Researcher: A lone tryptophan sits in a loop of this site, which is rich in acidic residues. The target is a peptidase C45 hydrolase domain-containing protein from Kiloniella, and the starting design is an 86-residue minibinder.

Target: MCTIGGIHISQDEYILFKNKDFTRSFYEDQIISNRDIWGAEGLETFAEDPATDDVYSGLSIGANKYGLFAADAHVNITTNQANNYDILVQIALEQGKDIETAIPAVQRYAEQNESWWGNIVLVDASGTVALEVRGKTLKIERATSKVHRTNHQYLHGVHNGLENNDSNSYGRFEWAKNHLEDANNIIDLKKMLASHDKELSNGTPTGICNHTYSQTVCSYLLHYKTGKTTLHHLNGFPCQVSHYNEQQLFN

Starting design: MDLFDLLMSLGLTKEEMLEIIQILINMIRALAQIIKILKKRVEKSGDEEKNKKIREVIEKIREIIEELKELNKQLRKEKWKKSDDR

A model of the two together, with the target as the first chain:
Amino acid sequence: MCTIGGIHISQDEYILFKNKDFTRSFYEDQIISNRDIWGAEGLETFAEDPATDDVYSGLSIGANKYGLFAADAHVNITTNQANNYDILVQIALEQGKDIETAIPAVQRYAEQNESWWGNIVLVDASGTVALEVRGKTLKIERATSKVHRTNHQYLHGVHNGLENNDSNSYGRFEWAKNHLEDANNIIDLKKMLASHDKELSNGTPTGICNHTYSQTVCSYLLHYKTGKTTLHHLNGFPCQVSHYNEQQLFN
Amino acid sequence: MDLFDLLMSLGLTKEEMLEIIQILINMIRALAQIIKILKKRVEKSGDEEKNKKIREVIEKIREIIEELKELNKQLRKEKWKKSDDR
Repeated sequence: MCTIGGIHISQDEYILFKNKDFTRSFYEDQIISNRDIWGAEGLETFAEDPATDDVYSGLSIGANKYGLFAADAHVNITTNQANNYDILVQIALEQGKDIETAIPAVQRYAEQNESWWGNIVLVDASGTVALEVRGKTLKIERATSKVHRTNHQYLHGVHNGLENNDSNSYGRFEWAKNHLEDANNIIDLKKMLASHDKELSNGTPTGICNHTYSQTVCSYLLHYKTGKTTLHHLNGFPCQVSHYNEQQLFN
Repeated sequence: MDLFDLLMSLGLTKEEMLEIIQILINMIRALAQIIKILKKRVEKSGDEEKNKKIREVIEKIREIIEELKELNKQLRKEKWKKSDDR
């Protein structure tokens, strides 16, 4: 489960963010970095047997040298024969230079290769987009300023994609929507990524920084500003780990 | 010379490597489904001699999955060494 989104401030400044929630405590992503792409490798999310642990499926978040950012969030595993949506993030970053070239590349791949249901956010100098993926179908929300997703969909009609009546995805989505309305910089986004919307009866915090059965294990922000891409990253709960590590990409 | 070394000797394109990687993932999922079926059979049966054989088959399937995971990891690592222009 994840909270993803982006803000587009100008052609020279934009940010993509992701809090990654996972059922394994102390999990750290495997990072790839070359001259063209930076990203976190995604894991398969099936648990049929311990032998299938740690199978890498594509990219769950990344950036390319052209200034395109992408991240995904899980919605539903529909069939074992379909691809993980992580491959679509990888395709966007490998074959796209911007949103307008990435979308046709992703559509072409999805038409040939059915995908699990997932949400993808793309951010570049032109704006922000959300893609809602179901099998061979992409539905697109284009926004000039801000877009976000959690673990459900609303562009495909009344079926939201959830396997059960899990209100956590809706709660995080609504909380992020309210905070993003006034968010104008990376500091505002970091405050949101560290925030809680409520406590459970046993005192456990929930929300974008989530401490329940699916815990926030790391947080990412990709920040483009005046020709430079900076990664902001921490492992653990953003509410407890006060500092992101900063690293300039594509020097 | 193992299978990875043999595959690398063929001069695979990025697209071919990606296709093979996706096929390996699908194979791992299919093998996991076989394990699921066999586990259900063990749960329902009280025949310990047959259940012992079934567990041996499960372990052999897990060995195959580990080999496919290692090949997948090697292919992904090699793929990331390539630039967009290769």

How do they meet?

Modeller: The complexes and the effects on binding are all computed, with none measured. Binder helix 2 sets R29 against that tryptophan, W116, and pairs it with target E44, while its K36 and K39 form salt bridges with target E48 and D49. From helix 3, R62, R76 and K79 pair with target D49, E41 and E94, respectively, and W80 nestles against target I32, I37, L59 and Q90.

Researcher: What does I65->F do in binder helix 3?

Modeller: It is predicted to be neutral, so I65 stays. The isoleucine touches target A51 and T52, whereas the larger ring meets F46 and D53. Binder K39 also loses its salt bridge, so gains and losses may cancel.

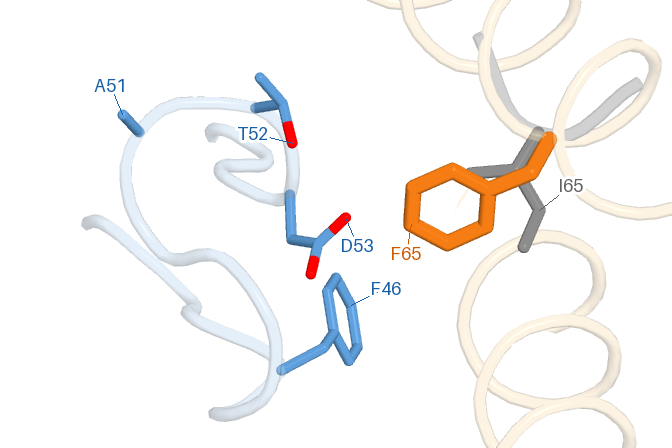
I65->F, with the old side chain in gray, the new in orange, and target F46, A51, T52 and D53 in blue. Dashes in these pictures mark polar contacts in a single prediction; some don't hold up in repeat predictions, and the text doesn't count them.

Researcher: And L18->F, in helix 2?

Modeller: This change is predicted to be beneficial, and the variant becomes the best design so far. Leucine rests on target I87; phenylalanine keeps that contact and reaches Q90 and Y109. The broader ring probably covers this helical patch more fully.

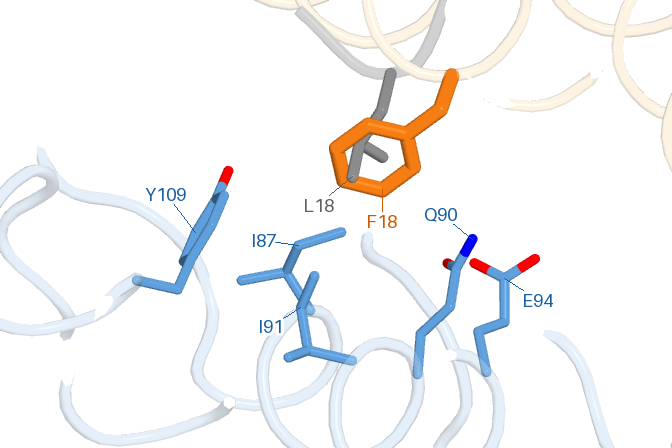
L18->F beside target I87, Q90 and Y109.

Researcher: What about S83->P in the binder's tail loop?

Modeller: The prediction is neutral, and serine stays. It only grazes target R35 and D36, and proline grazes D36, so little seems at stake.

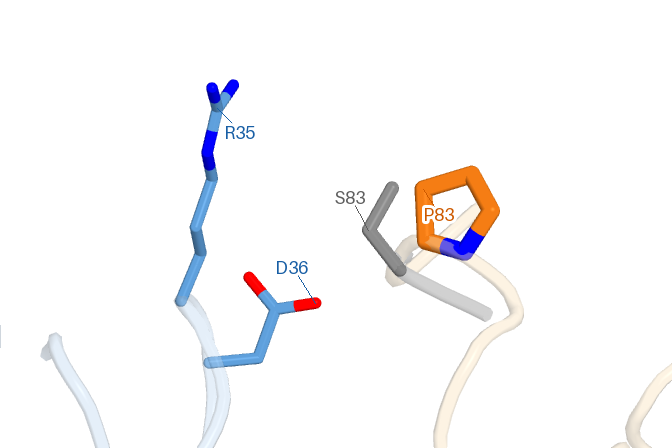
S83->P beside target R35 and D36.

Researcher: Suppose K69->R and W80->D come together in helix 3?

Modeller: That pair is predicted to be strongly deleterious. K69 normally hydrogen-bonds to the backbone of target A51 and D53, but the variant cannot be placed reliably, so its contacts are unknown. A small, charged aspartate plausibly suits the tryptophan's largely hydrophobic patch poorly, though neither change is isolated.

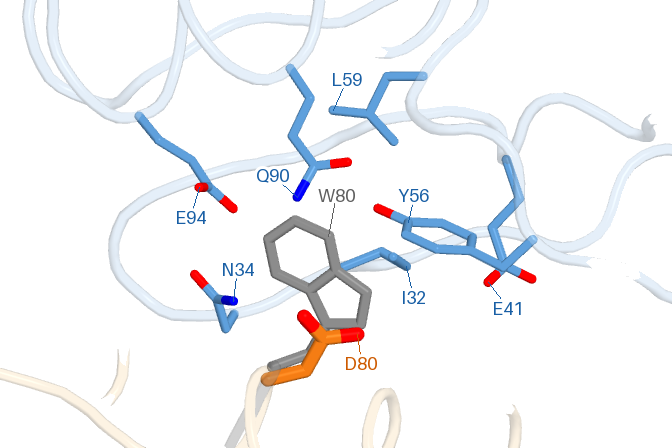
W80->D with target I32, L59 and Q90.

Researcher: How does K69->R fare with A32->Q in helix 2?

Modeller: It comes out deleterious in the prediction. Binder Q32 bonds to the backbone of target D53, where alanine only brushed T52, and R69 shifts its backbone bonds to target T52 and D54. Meanwhile binder K39 and R62 lose their salt bridges to target D49, which may outweigh the new bonds.

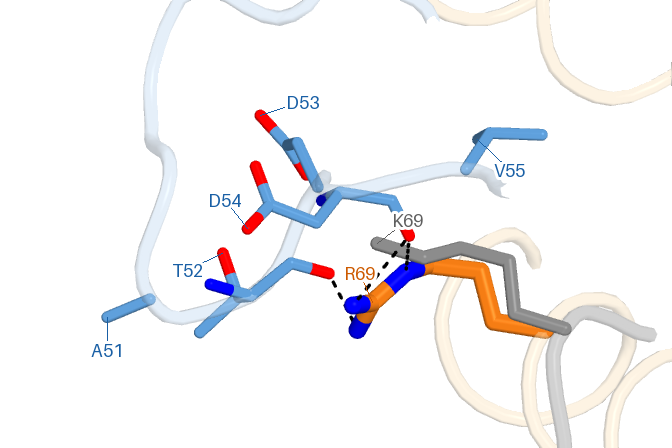
K69->R along target residues A51 to V55.

Researcher: What of K39->E in helix 2 with R76->Q in helix 3?

Modeller: Together they are predicted to be strongly deleterious. Binder E39 lets go of target D49, and Q76 still leans on target Y56 but has no salt bridge to E41. Both changes remove positive charge facing acidic residues, a likely cause, though their shares are unknown.

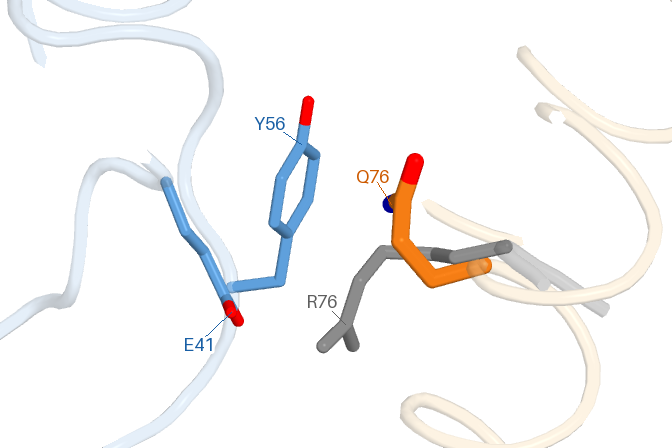
R76->Q beside target E41 and Y56.

Researcher: And R29->H alone, in helix 2?

Modeller: A neutral result is predicted, so arginine stays. Histidine replaces the salt bridge to target E44 with a hydrogen bond, keeps the bond to N80's backbone, and lies against F46 and N80. Those ring contacts may compensate for the charge.

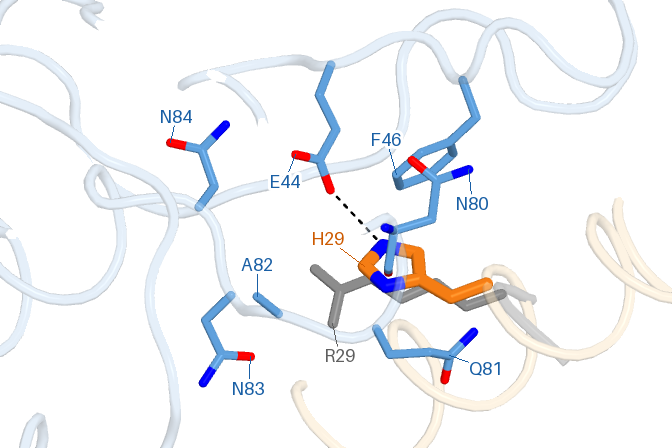
R29->H among target E44, F46 and N80.

Researcher: What happens with R29->Y and W80->I?

Modeller: The variant is predicted to be strongly deleterious. No dependable bound arrangement emerges, so new contacts cannot explain it. Tyrosine cannot form arginine's salt bridge with target E44, and isoleucine offers target I32, I37 and L59 less surface than tryptophan; either could matter.

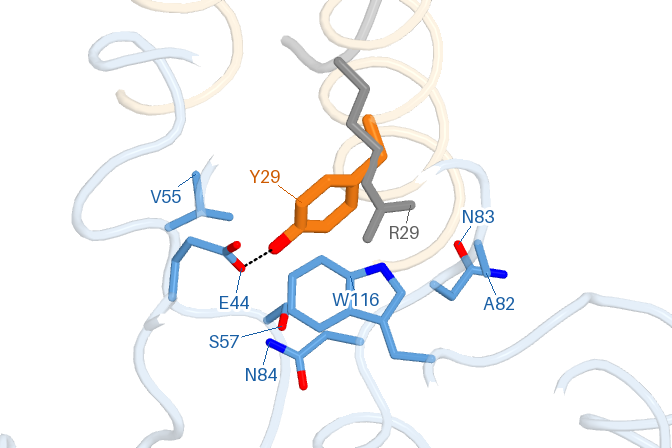
R29->Y with target E44, N83 and W116.

Researcher: And the neighbouring changes K79->N and W80->H?

Modeller: Their predicted effect is strongly deleterious. Binder N79 loses the salt bridge to target E94. H80 retains target I32 and the backbone bond to N34, but gives up I37, L59, Q90 and E41. New contacts from binder R76 apparently cannot offset the combined loss.

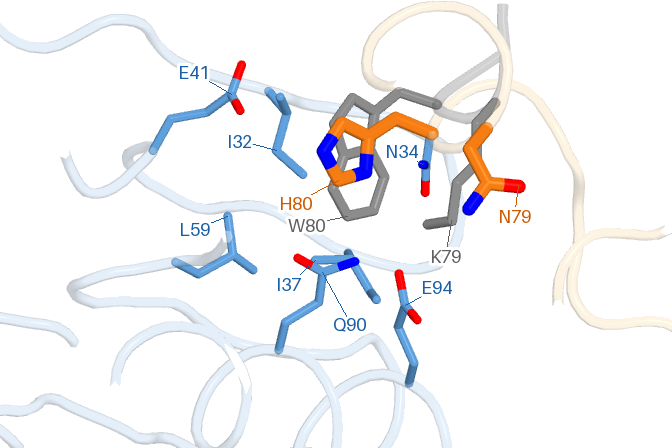
W80->H and K79->N with target I32, I37, L59 and E94.

Researcher: How about R29->Q with R76->M?

Modeller: This combination is predicted to be strongly deleterious. Glutamine hydrogen-bonds to target E44 and methionine still touches Y56, but the salt bridges to E44 and E41 vanish, as does binder W80's bond to E41. Since histidine is tolerated at 29, position 76 is a suspect, although it never changes alone.

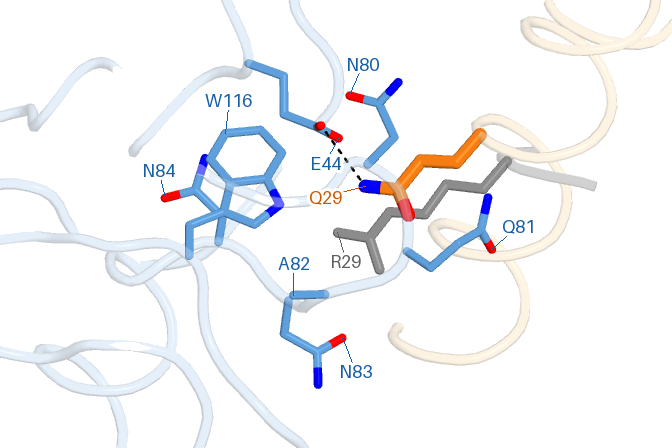
R29->Q near target E44, N80 and W116.

Researcher: What follows from K79->Y in helix 3 and D85->L in the tail?

Modeller: The pair is predicted to be beneficial, and both join F18 in the best design so far. Tyrosine trades the salt bridge to target E94 for hydrogen bonds with Q90 and E94, and lies against E94. Leucine also settles on E94, whereas aspartate only skimmed target R35. Binder W80 loses its bond to E41, but closer packing and one less acidic side chain may more than compensate. Neither change can take sole credit.

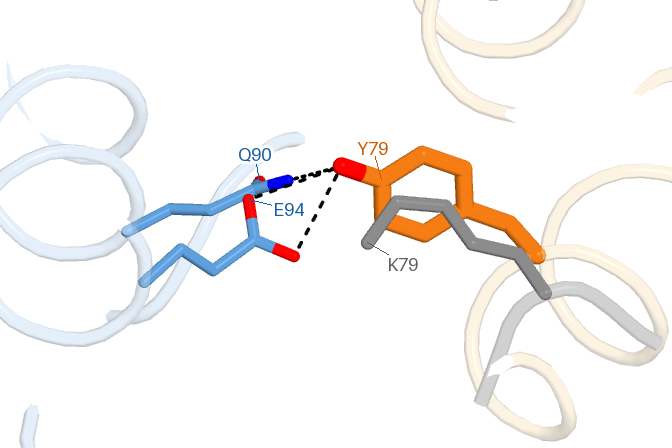
K79->Y beside target Q90 and E94.

Researcher: What does R62->E do in helix 3?

Modeller: The reversal is predicted to be deleterious. Contact with target A51 survives, but the salt bridge to D49 goes, and contacts shift around binder I25. Glutamate is probably unwelcome beside this acidic loop.

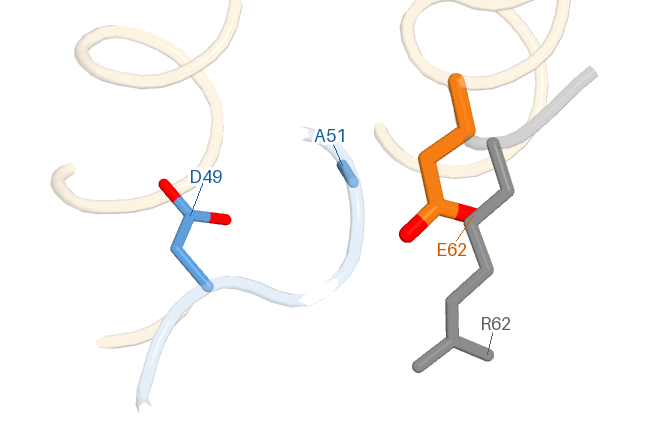
R62->E beside target D49 and A51.

Researcher: And Q33->G, in helix 2?

Modeller: That is predicted to be neutral and is not carried forward. The hydrogen bond to target E48 disappears with the side chain, which suggests that it contributes little.

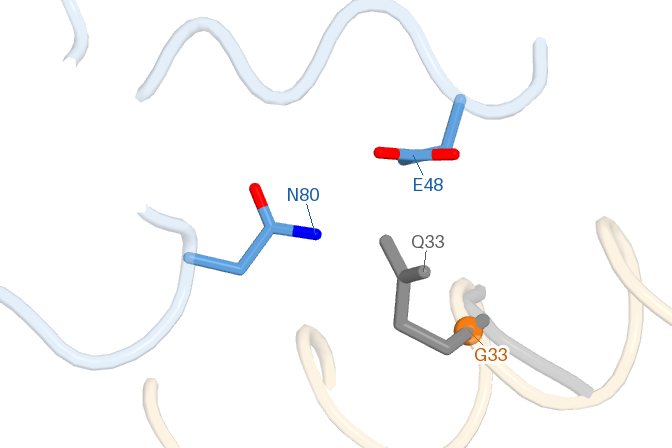
Q33->G near target E48 and N80.

Researcher: What about F18->M together with K69->R?

Modeller: A deleterious effect is predicted. Methionine holds target I87 but loses Y109, while arginine touches target D54 and V55 without lysine's backbone bonds. Every variant containing R69 does worse, but always alongside another change, so its own effect is uncertain.

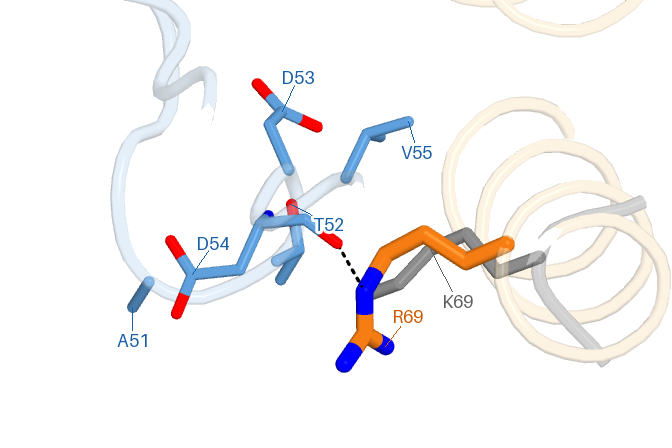
K69->R near target A51, D53, D54 and V55.

Researcher: How do I61->L in helix 3 and S83->P fare?

Modeller: They are predicted to be neutral, and neither is kept. Binder position 61 makes no lasting target contact either way. Proline loses the hydrogen bond that serine now makes to target R35, apparently at little cost.

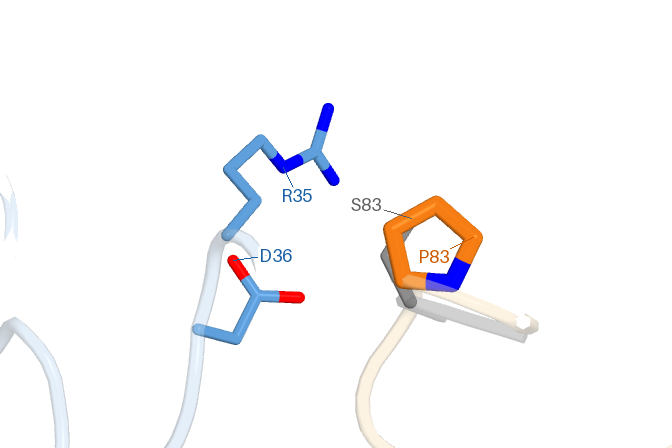
S83->P near target R35 and D36.

Researcher: And I25->L in helix 2 with D84->T in the tail?

Modeller: The prediction is again neutral, leaving the design unchanged. Leucine keeps isoleucine's contact with target S57 but loses E44, and either residue at binder position 84 merely brushes target D36.

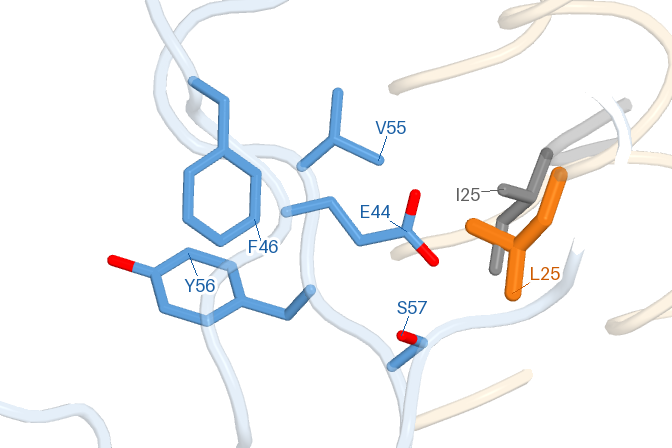
I25->L among target E44, V55 and S57.

Researcher: What of A30->D in helix 2 with N72->L in helix 3?

Modeller: This variant is predicted to be neutral and is set aside. Binder position 30 has no stable partner, and leucine only skims target V55 and Y56, much as asparagine skimmed Y56. An added acid seems tolerable away from the contact surface.

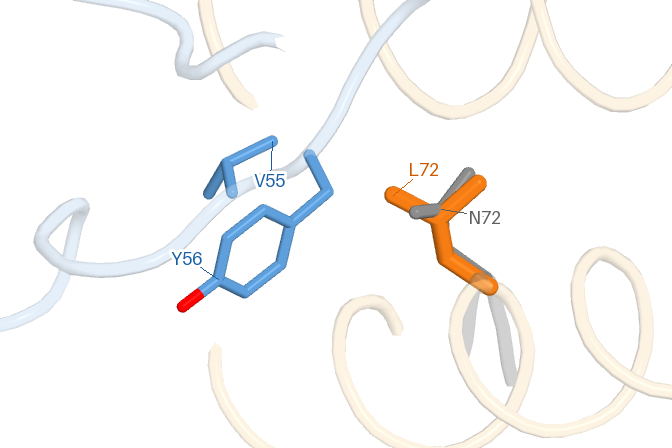
N72->L beside target V55 and Y56.

Researcher: And Q22->R with Q33->F, both in helix 2?

Modeller: Their predicted effect is neutral, so neither is adopted. Arginine keeps the contact with target I87 and adds a hydrogen bond to Y109, while phenylalanine gives up the bond to target E48 and hardly reaches N80. The changes may offset each other, or both may matter little.

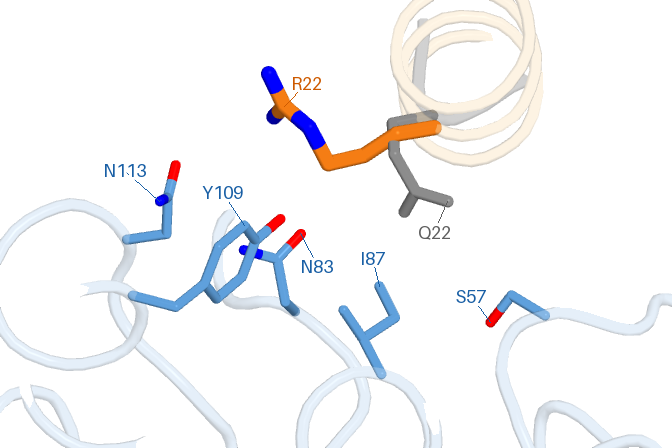
Q22->R near target N83, I87 and Y109.

Researcher: Which design is best overall, and what does this target want?

Modeller: The best carries L18->F, K79->Y and D85->L, which together are predicted to be strongly beneficial relative to the start.

Final design: MDLFDLLMSLGLTKEEMFEIIQILINMIRALAQIIKILKKRVEKSGDEEKNKKIREVIEKIREIIEELKELNKQLRKEYWKKSDLR

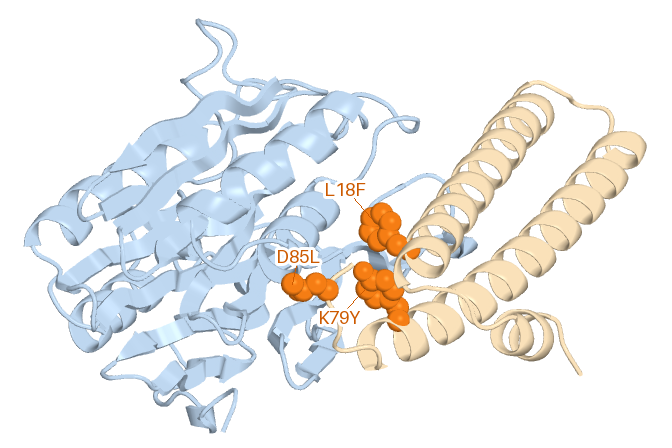
The final complex, with the target pale blue, the binder pale orange and the changed side chains as orange spheres.

The predictions favor large aromatic side chains at the binder's packing positions: phenylalanine at 18 against target I87 and Y109, and tryptophan at 80 against I32, I37 and L59. Around target Q90 and E94, they favor binder Y79 and L85 as a pair, combining hydrogen bonds with close packing.

They also favor positive side chains facing the target's other acids, with binder K39 and R62 at D49 and R76 at E41, and they lean toward keeping binder K69 on the target's loop backbone. Binder position 29 accepts arginine or histidine opposite target E44, while 33 and 83 tolerate the substitutions tried.

The changes to avoid are acidic residues facing target D49, smaller side chains at binder position 80 and loss of charge at 76. Among these, only R62->E appears on its own; the other cautions are inferred from paired changes.